A leucine at the end of a helix, followed by a glycine and a phenylalanine, is the landmark of this binding site. Together with a helix near the C-terminus, it forms a hydrophobic patch bordered by basic side chains. The target is a very short patch repair endonuclease from Alphaproteobacteria, possibly one domain of the full protein, and the binder is a nanobody.

Target sequence: MADTLDKQQRSALMSRIGPSNSKPEMAVRSCLHGLGFRFGLHNSRLLGTPDIVLRKHKTLVFVHGCFWHRHTGCRKATSPKTRVEFWQDKFLANVRRDRRVRRKLRADGWRVITVWECQTVERDRLIKLLARHLSFNRN

Starting nanobody: QVQLQESGGGLVQPGGSLRLSCAASGTIVKRNSLGWYRQAPGKERELVASIFIKGFTVYAESVEGRFTISRDNVKNTLYLQMNSLKPEDTAMYYCRDFQSDSWGQGTQVTVSS

Here is the predicted structure of the unmutated complex.
Amino acid sequence: MADTLDKQQRSALMSRIGPSNSKPEMAVRSCLHGLGFRFGLHNSRLLGTPDIVLRKHKTLVFVHGCFWHRHTGCRKATSPKTRVEFWQDKFLANVRRDRRVRRKLRADGWRVITVWECQTVERDRLIKLLARHLSFNRN
Amino acid sequence: QVQLQESGGGLVQPGGSLRLSCAASGTIVKRNSLGWYRQAPGKERELVASIFIKGFTVYAESVEGRFTISRDNVKNTLYLQMNSLKPEDTAMYYCRDFQSDSWGQGTQVTVSS
């Protein structure tokens, strides 16, 4: 199995596999509430299981861990030192799945916003990021 | 049914000021997020300023410090105060209700000497 992952890599993997309501997701929810949005957990199954659904605005928000979803240029998107081929295949599959999911949801008329975990650390920056995304014309 | 009507555009010299108004019906300005957008000939429509339900505002970098978005809840009207106008501010200006994704018909602002 995974026999030589370093501690940080294991922790990042387990946090991605864990349930919803992660710390980054809660930060995004708090900022959306601060902007005055109402949102809910979508009870019907949308492709990719978006973390937050702004139904009245036809907008979906995905909150992605930087390690698992491969945030380009981010310090948290480290490369495992062992089982390299296993991890590369895993990462490639995730990136391809993320792109396919976004493409299909957008084809169905949804605006899709991606927020990376590293972008959720400082509230002032996160709320501005969200406000700009939500101000953009969906076209 | 949401209806938005812009007014207050016109011809103004560089350095001048205008105040745009967006009268709304079928929506409550205080309880929605709204914005001003502009489109110059041959360009894509771009965000100028938005105001969110709880009063948070966002401005395009090109207008920050010169333009102010505000609302009057009694008149159910959104405003854009435009100061220190420049020729590059020349455009058709539109207001938008984010929830219904409704747009007004626009009001022309022309800044020239």

All structures and effects on binding here are presumably sensible estimates from computation, and none has been measured. Residues are numbered sequentially along each chain, not by an antibody scheme. A script chooses the mutations and applies them to the baseline, the best design so far.

At the start, the binder's CDR2 covers the patch, with Phe52 and Phe56 both against target Leu35 and Ala131. Binder Ser50 and framework Tyr37 hydrogen-bond to target Ser135, at its side chain and backbone respectively, while CDR3 reaches target Lys56 and Asn137.

## Design 1: The CDR2 aromatics

Phe52Tyr/Phe56Trp is predicted to be severely damaging. In the baseline, binder Phe52 sits among target Leu35, Phe37, Ala131 and Leu134, and binder Phe56 lies against target Leu35, Ile127, Lys128 and Ala131. The variant cannot be placed reliably, so its contacts are unknown. A hydroxyl in nonpolar surroundings could be costly, as could the bulk of tryptophan, and the pair cannot be separated here.

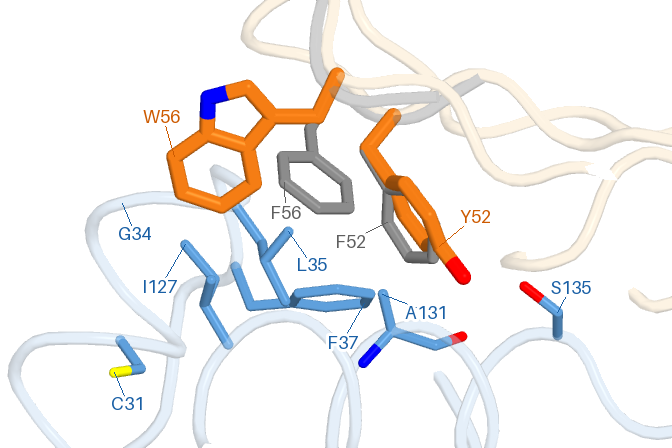
Phe52Tyr/Phe56Trp laid onto the baseline pose near target Leu35, Phe37, Ile127 and Ala131, with old side chains gray, new ones orange and target residues blue. The close-ups each come from a single predicted structure, whose polar contacts are dashed; a bond that most other predictions lack is treated as absent in the text.

## Design 2: Polar side chains of CDR3

With Arg96Ile/Gln99Leu, predicted affinity falls steeply. Binder Arg96 originally touches target Asn137, and binder Gln99 touches target Lys56. No dependable binding mode emerges after the change. Both mutations put shorter, purely hydrocarbon side chains opposite polar residues, which may suit this edge of the site poorly.

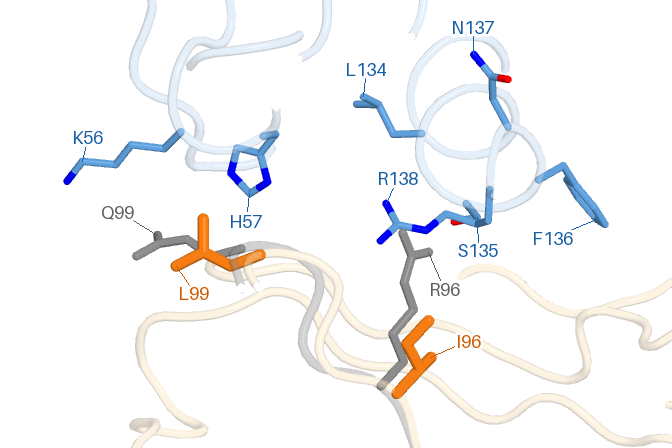
Arg96Ile/Gln99Leu with target Lys56, His57, Asn137 and Arg138.

## Design 3: Phenylalanines in two loops

The calculation strongly disfavors Phe52Tyr/Phe98Leu. Binder Phe98 in CDR3 rests on target Ser135 in the baseline, but the variant's position on the target is uncertain. Tyr52 has now appeared twice with this result. That casts suspicion on adding a hydroxyl beside the hydrophobic patch, although a second mutation accompanies it each time.

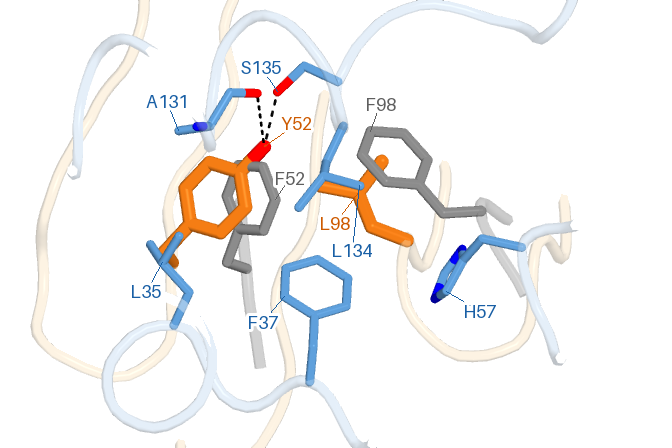
Phe52Tyr/Phe98Leu with target Leu35, Phe37, Leu134 and Ser135.

## Design 4: Along the C-terminal helix

The modelled interface deteriorates sharply with Phe56Asn/Val58Leu/Phe98Tyr. Before the change, binder Phe56 and Val58 meet the helix around target Ala131, and binder Phe98 lies by target Ser135. Afterwards there is no trustworthy complex to inspect. A small amide is a poor substitute for a ring covering target Leu35 and Ile127, so Asn56 is a plausible cause, though unproven. The starting design remains the baseline.

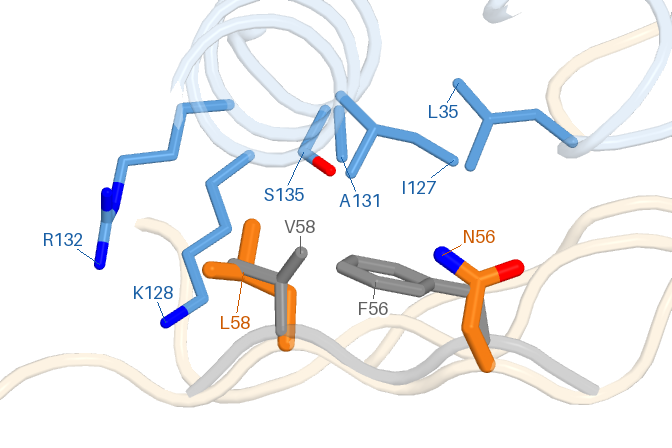
Phe56Asn and Val58Leu laid onto the baseline pose beside target Leu35, Ile127, Ala131 and Arg132.

## Design 5: CDR1 and CDR3

Asn32Gln/Phe98Asp is predicted to be advantageous. Binder Asn32 in CDR1 has no consistent partner, whereas glutamine, one methylene longer, hydrogen-bonds to the backbone of target Gly36 and lies against target Phe37 and His57. Binder Asp98 only grazes target Leu134 and Ser135, giving up the ring's contact with the serine.

Elsewhere, the backbone of binder Tyr59 gains a hydrogen bond to target Arg132, and binder Glu64 forms a salt bridge with target Lys128. The glutamine offers the most visible explanation, but an acid may also suit the basic surroundings. Both mutations enter the baseline.

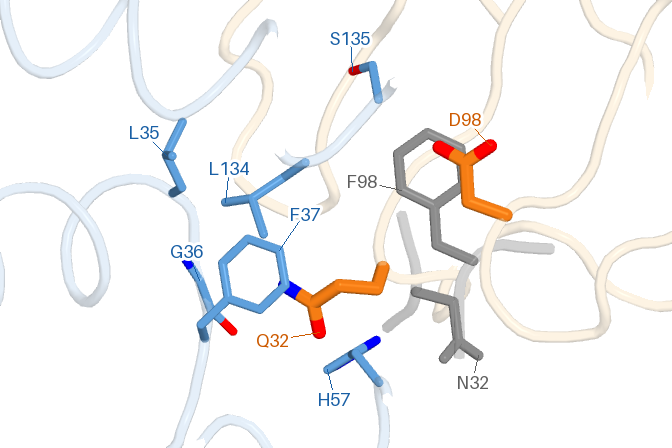
Asn32Gln/Phe98Asp with target Gly36, Phe37, His57 and Ser135.

## Design 6: Two reversions and an arginine

Predicted affinity falls a long way with Gln32Asn/Lys54Arg/Asp98Phe. Binder Asn32 loses the glutamine's contacts, while the restored Phe98 returns to target Ser135 and makes a backbone hydrogen bond to target His57. In CDR2, binder Lys54 had hydrogen-bonded to the backbone of target His33 and lain over target Leu35 and Gly36. Arginine merely brushes target Gly34.

The salt bridge from binder Glu64 also disappears. This variant undoes the previous gain and loosens contact with the end of the helix, and both probably contribute.

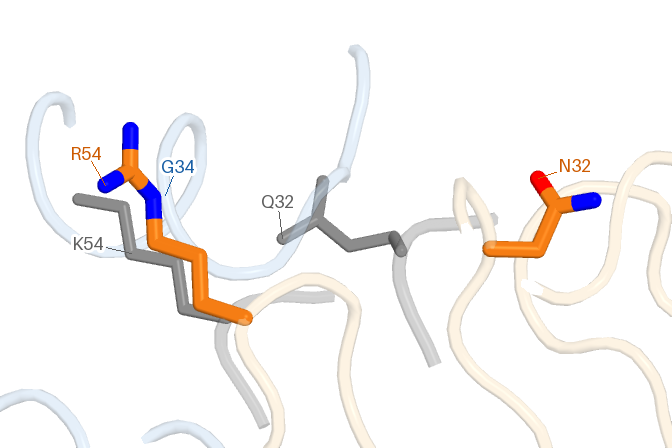
Lys54Arg and Gln32Asn, with the earlier binder laid onto the new pose and target Gly34 drawn.

## Design 7: Positions 52 and 58

Phe52Asp/Val58Ile is heavily disfavored by the calculation, which finds no convincing arrangement of the two proteins. Binder Val58 had touched target Ala131 and Arg132, and isoleucine adds just one carbon there. Aspartate is the more drastic change, removing the ring from target Leu35, Phe37 and Leu134 and offering them a charge. It is the likelier cause, since burying a carboxylate without a partner is expensive.

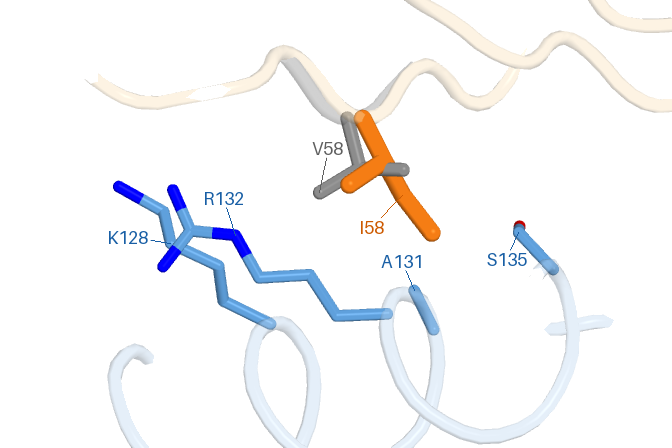
Val58Ile laid onto the baseline pose beside target Lys128, Ala131, Arg132 and Ser135.

## Design 8: Neighbors in CDR2

For Phe52Arg/Ile53Tyr, the predicted damage is large. Binder Ile53 normally rests on target Gly36, next to the patch occupied by binder Phe52, and the variant has no well-defined pose. Arginine is long enough to offer some hydrocarbon surface, yet it still ends in a charge. The result fits a need for a nonpolar residue at position 52, although Tyr53 may share responsibility.

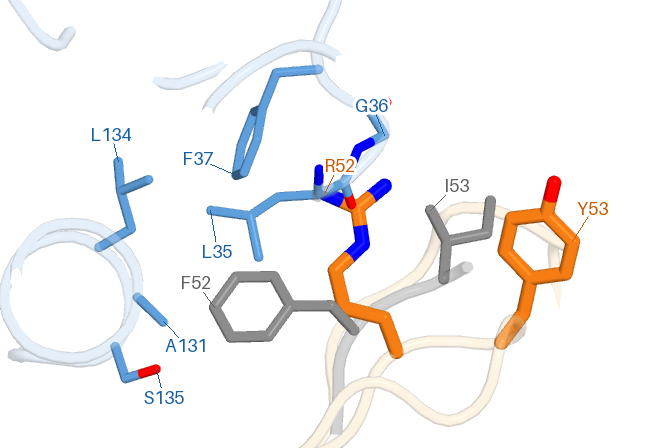
Phe52Arg/Ile53Tyr laid onto the baseline pose near target Leu35, Gly36, Phe37 and Leu134.

## Design 9: Positions 50, 53 and 96

Ser50Asp/Ile53Tyr/Arg96Leu makes the modelled interface deteriorate greatly. Binder Asp50 keeps the serine's hydrogen bond to target Ser135 and adds a salt bridge to target Arg138. Binder Tyr53 covers target Leu35 as well as Gly36, with a backbone-to-backbone hydrogen bond to the leucine. Binder Leu96 touches target Arg138, where the arginine had touched Asn137.

However, the nanobody shifts, and its Gln32 loses hold of target Gly36, Phe37 and His57. Binder Asp98 gains polar links to target His57 and Arg138, but these apparently do not compensate. Attractive new contacts have to be weighed against those they displace.

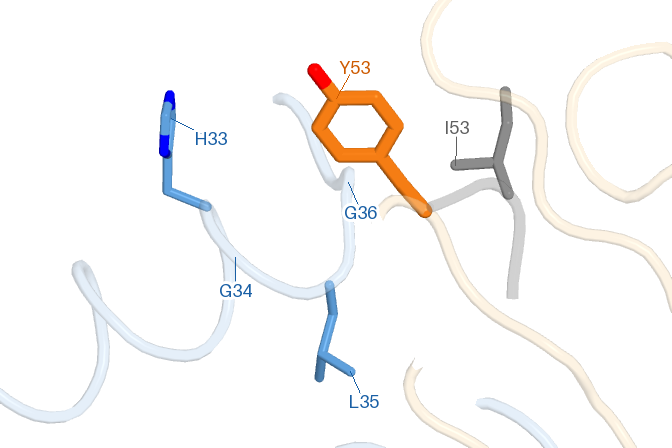
Ile53Tyr with target His33, Gly34, Leu35 and Gly36.

## Design 10: Positions 56 and 98

Predicted affinity drops markedly with Phe56Gly/Asp98Gln, and the docking becomes unreliable. Glycine removes the binder side chain that covers target Leu35, Ile127 and Ala131, and it makes the backbone more flexible. Binder Asp98 has only glancing contact with the target, so the missing ring seems the stronger explanation, though the lost charge could matter too.

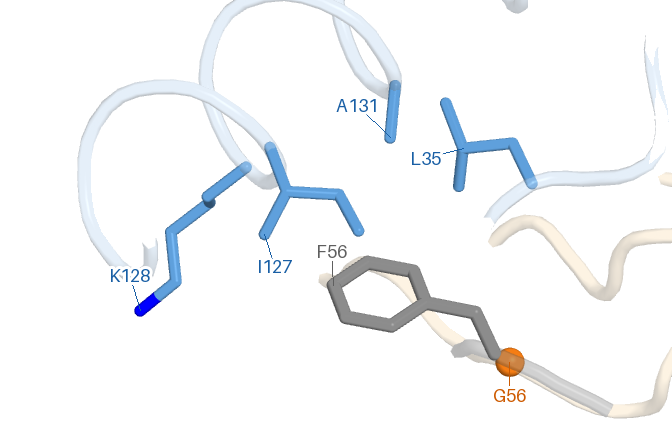
Phe56Gly laid onto the baseline pose beside target Leu35, Ile127, Lys128 and Ala131.

## Design 11: Two asparagines

Gln32Asn/Lys54Asn is disfavored by the calculation. Once again, asparagine at binder position 32 finds no steady partner. Binder Asn54 hydrogen-bonds to the backbone of target Gly34 instead of His33, and touches target Gly34 and Leu35.

The pose moves, bringing binder Val58 onto target Phe136 but taking binder Phe56 off target Leu35 and breaking the Glu64 salt bridge. A replacement hydrogen bond seems insufficient to offset these losses, and design 5 stays as the baseline.

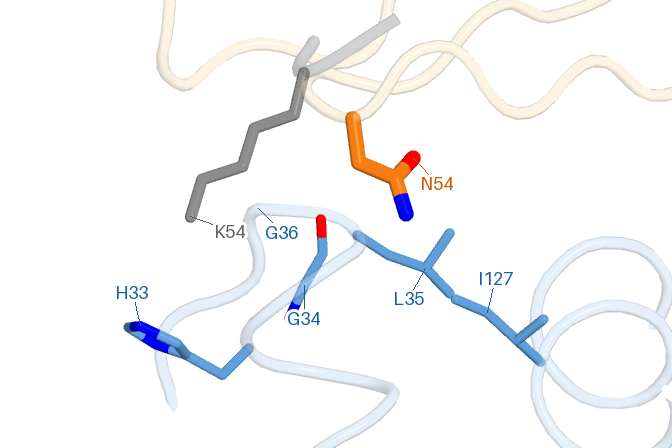
Lys54Asn with target His33, Gly34, Leu35 and Gly36.

## Design 12: Positions 32 and 58

The modelled interface improves with Gln32Thr/Val58Leu. Binder Thr32 gives up the glutamine's hydrogen bond and its contact with target His57, but sits against target Gly36 and Phe37. Binder Leu58 keeps the valine's contacts with target Ala131 and Arg132 and extends to Lys128. Binder Asp98 now touches and hydrogen-bonds to target His57.

The polar links from binder Tyr59 and Glu64 vanish, as does the contact of binder Gln99 with target His57, so none appears essential. Threonine is no longer than asparagine, which suggests that shape, and not just reach, matters at position 32. Both mutations are carried forward, with their separate contributions unknown.

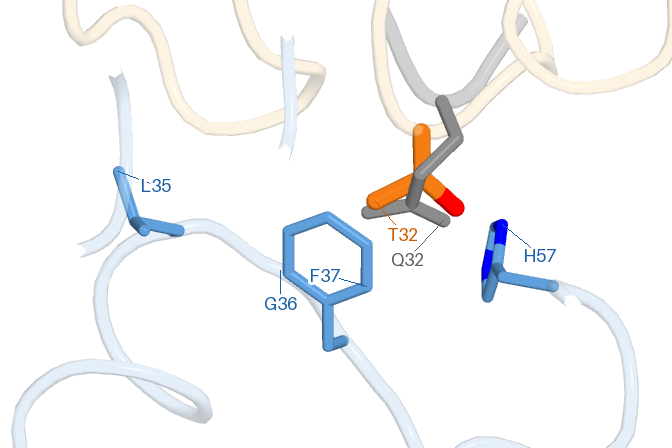
Gln32Thr with target Leu35, Gly36, Phe37 and His57.

## Design 13: Aspartate and proline in CDR2

Ser50Asp/Ile53Pro is predicted to be damaging. Locally little is lost, since binder Asp50 still hydrogen-bonds to target Ser135 and binder Pro53 still meets target Gly36. The binder's Lys54 even gains a backbone hydrogen bond with target Leu35.

The nanobody moves, however, separating its Thr32 from target Phe37 and its Leu58 from target Lys128. Binder Arg31 also approaches target Arg38, a potentially repulsive pairing. As in design 9, changing positions 50 and 53 together accompanies a displacement that weakens CDR1 contact.

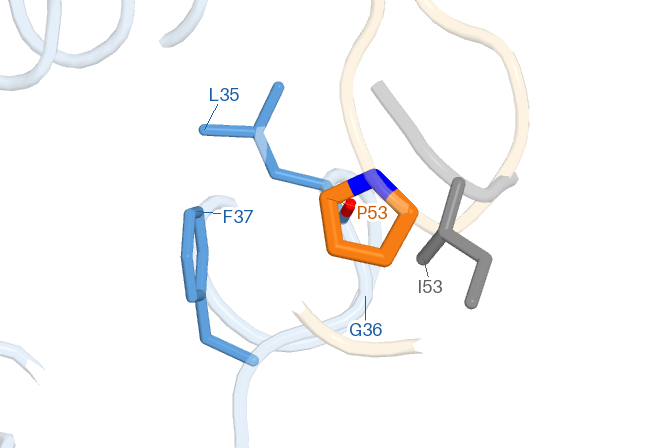
Ile53Pro with target Leu35, Gly36 and Phe37.

## Design 14: Positions 33, 56 and 58

Predicted affinity rises with Ser33Leu/Phe56Tyr/Leu58Val. Binder Ser33 in CDR1 hardly reaches target Leu134 and Ser135, whereas leucine settles against Leu134, plausibly extending the hydrophobic interface. Binder Tyr56 preserves the ring's contacts with target Leu35, Ile127 and Ala131. Binder Val58 keeps target Ala131 and exchanges Lys128 and Arg132 for Ser135 and Phe136.

Binder Tyr37 and Arg96 gain contact with target Arg138. Against this, binder Lys54 loses its hydrogen bond to target His33, binder Asp98 fits less closely against target His57, and binder Arg96 comes near the like-charged target Arg111. No single mutation can be credited, and all three pass into the baseline.

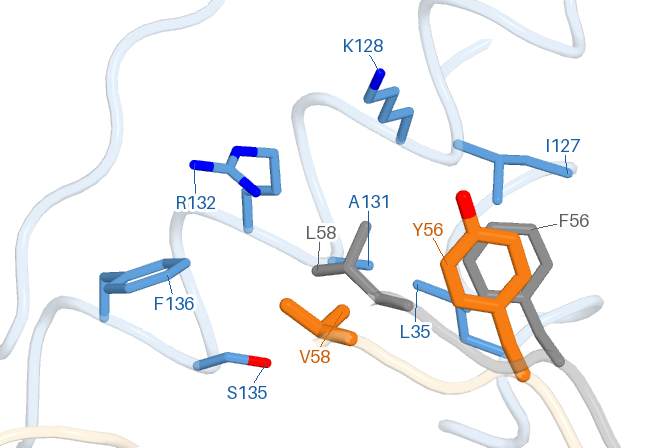
Phe56Tyr and Leu58Val with target Leu35, Ile127, Ala131, Ser135 and Phe136.

## Design 15: Positions 52, 54 and 101

The calculation disfavors Phe52Ile/Lys54Arg/Asp101Tyr. Binder Ile52 retains target Leu35, Phe37 and Ala131 but no longer reaches Leu134. Binder Arg54 keeps the lysine's contacts and hydrogen-bonds to the backbone of target His33, unlike in design 6. In CDR3, binder Asp101 skims target Asn139, and the tyrosine only skims target Lys58.

Binder Thr32 also leaves target Gly36, and binder Tyr37 loses its hydrogen bond to target Ser135. Isoleucine may be hydrophobic enough to preserve a pose while filling the patch less well than phenylalanine.

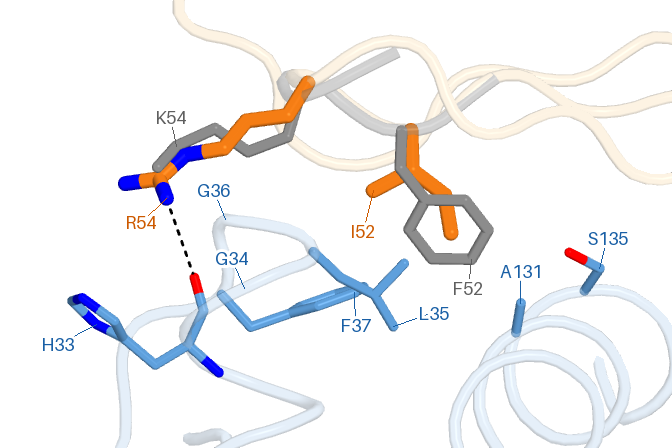
Phe52Ile and Lys54Arg with target His33, Leu35, Phe37 and Ala131.

## The best design and the site's preferences

Design 14 is the best overall, with a confidently modelled interface and a large predicted advantage over the start. Its net mutations are Asn32Thr/Ser33Leu/Phe56Tyr/Phe98Asp.

Final nanobody: QVQLQESGGGLVQPGGSLRLSCAASGTIVKRTLLGWYRQAPGKERELVASIFIKGYTVYAESVEGRFTISRDNVKNTLYLQMNSLKPEDTAMYYCRDDQSDSWGQGTQVTVSS

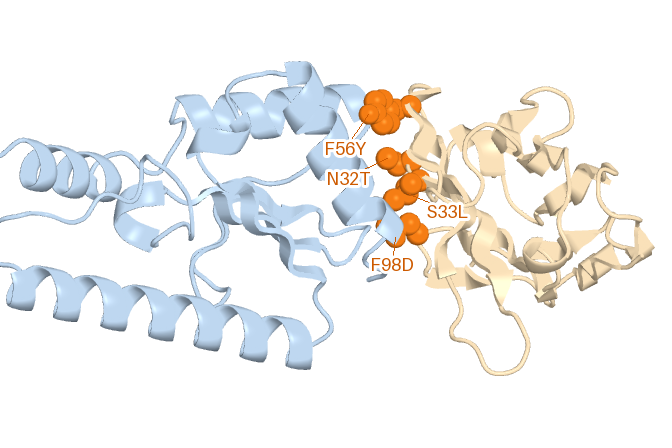
The whole final complex, with the target pale blue, the binder pale orange and side chains that differ from the start as orange spheres.

The predictions favor hydrophobic cover over target Leu35, Phe37, Ile127, Ala131 and Leu134. On the binder, that means phenylalanine at 52, phenylalanine or tyrosine at 56, and valine or leucine at 58. In CDR1, they favor threonine or glutamine at 32 against target Gly36 and Phe37, and leucine at 33 against target Leu134. Binder Ile53 and Lys54 complete the contact around target Gly36.

At the polar edge, the favored design keeps binder Ser50 and Tyr37 hydrogen-bonded to target Ser135, along with binder Arg96 and Gln99. Its Asp98 hydrogen-bonds to target His57 and forms a salt bridge with target Arg111.

Because every design combines mutations, the warnings are inferences. The predictions argue against polar or charged groups at binder position 52, small residues or tryptophan at 56, asparagine at 32, and changes at 50 and 53 that pull CDR1 away from the target.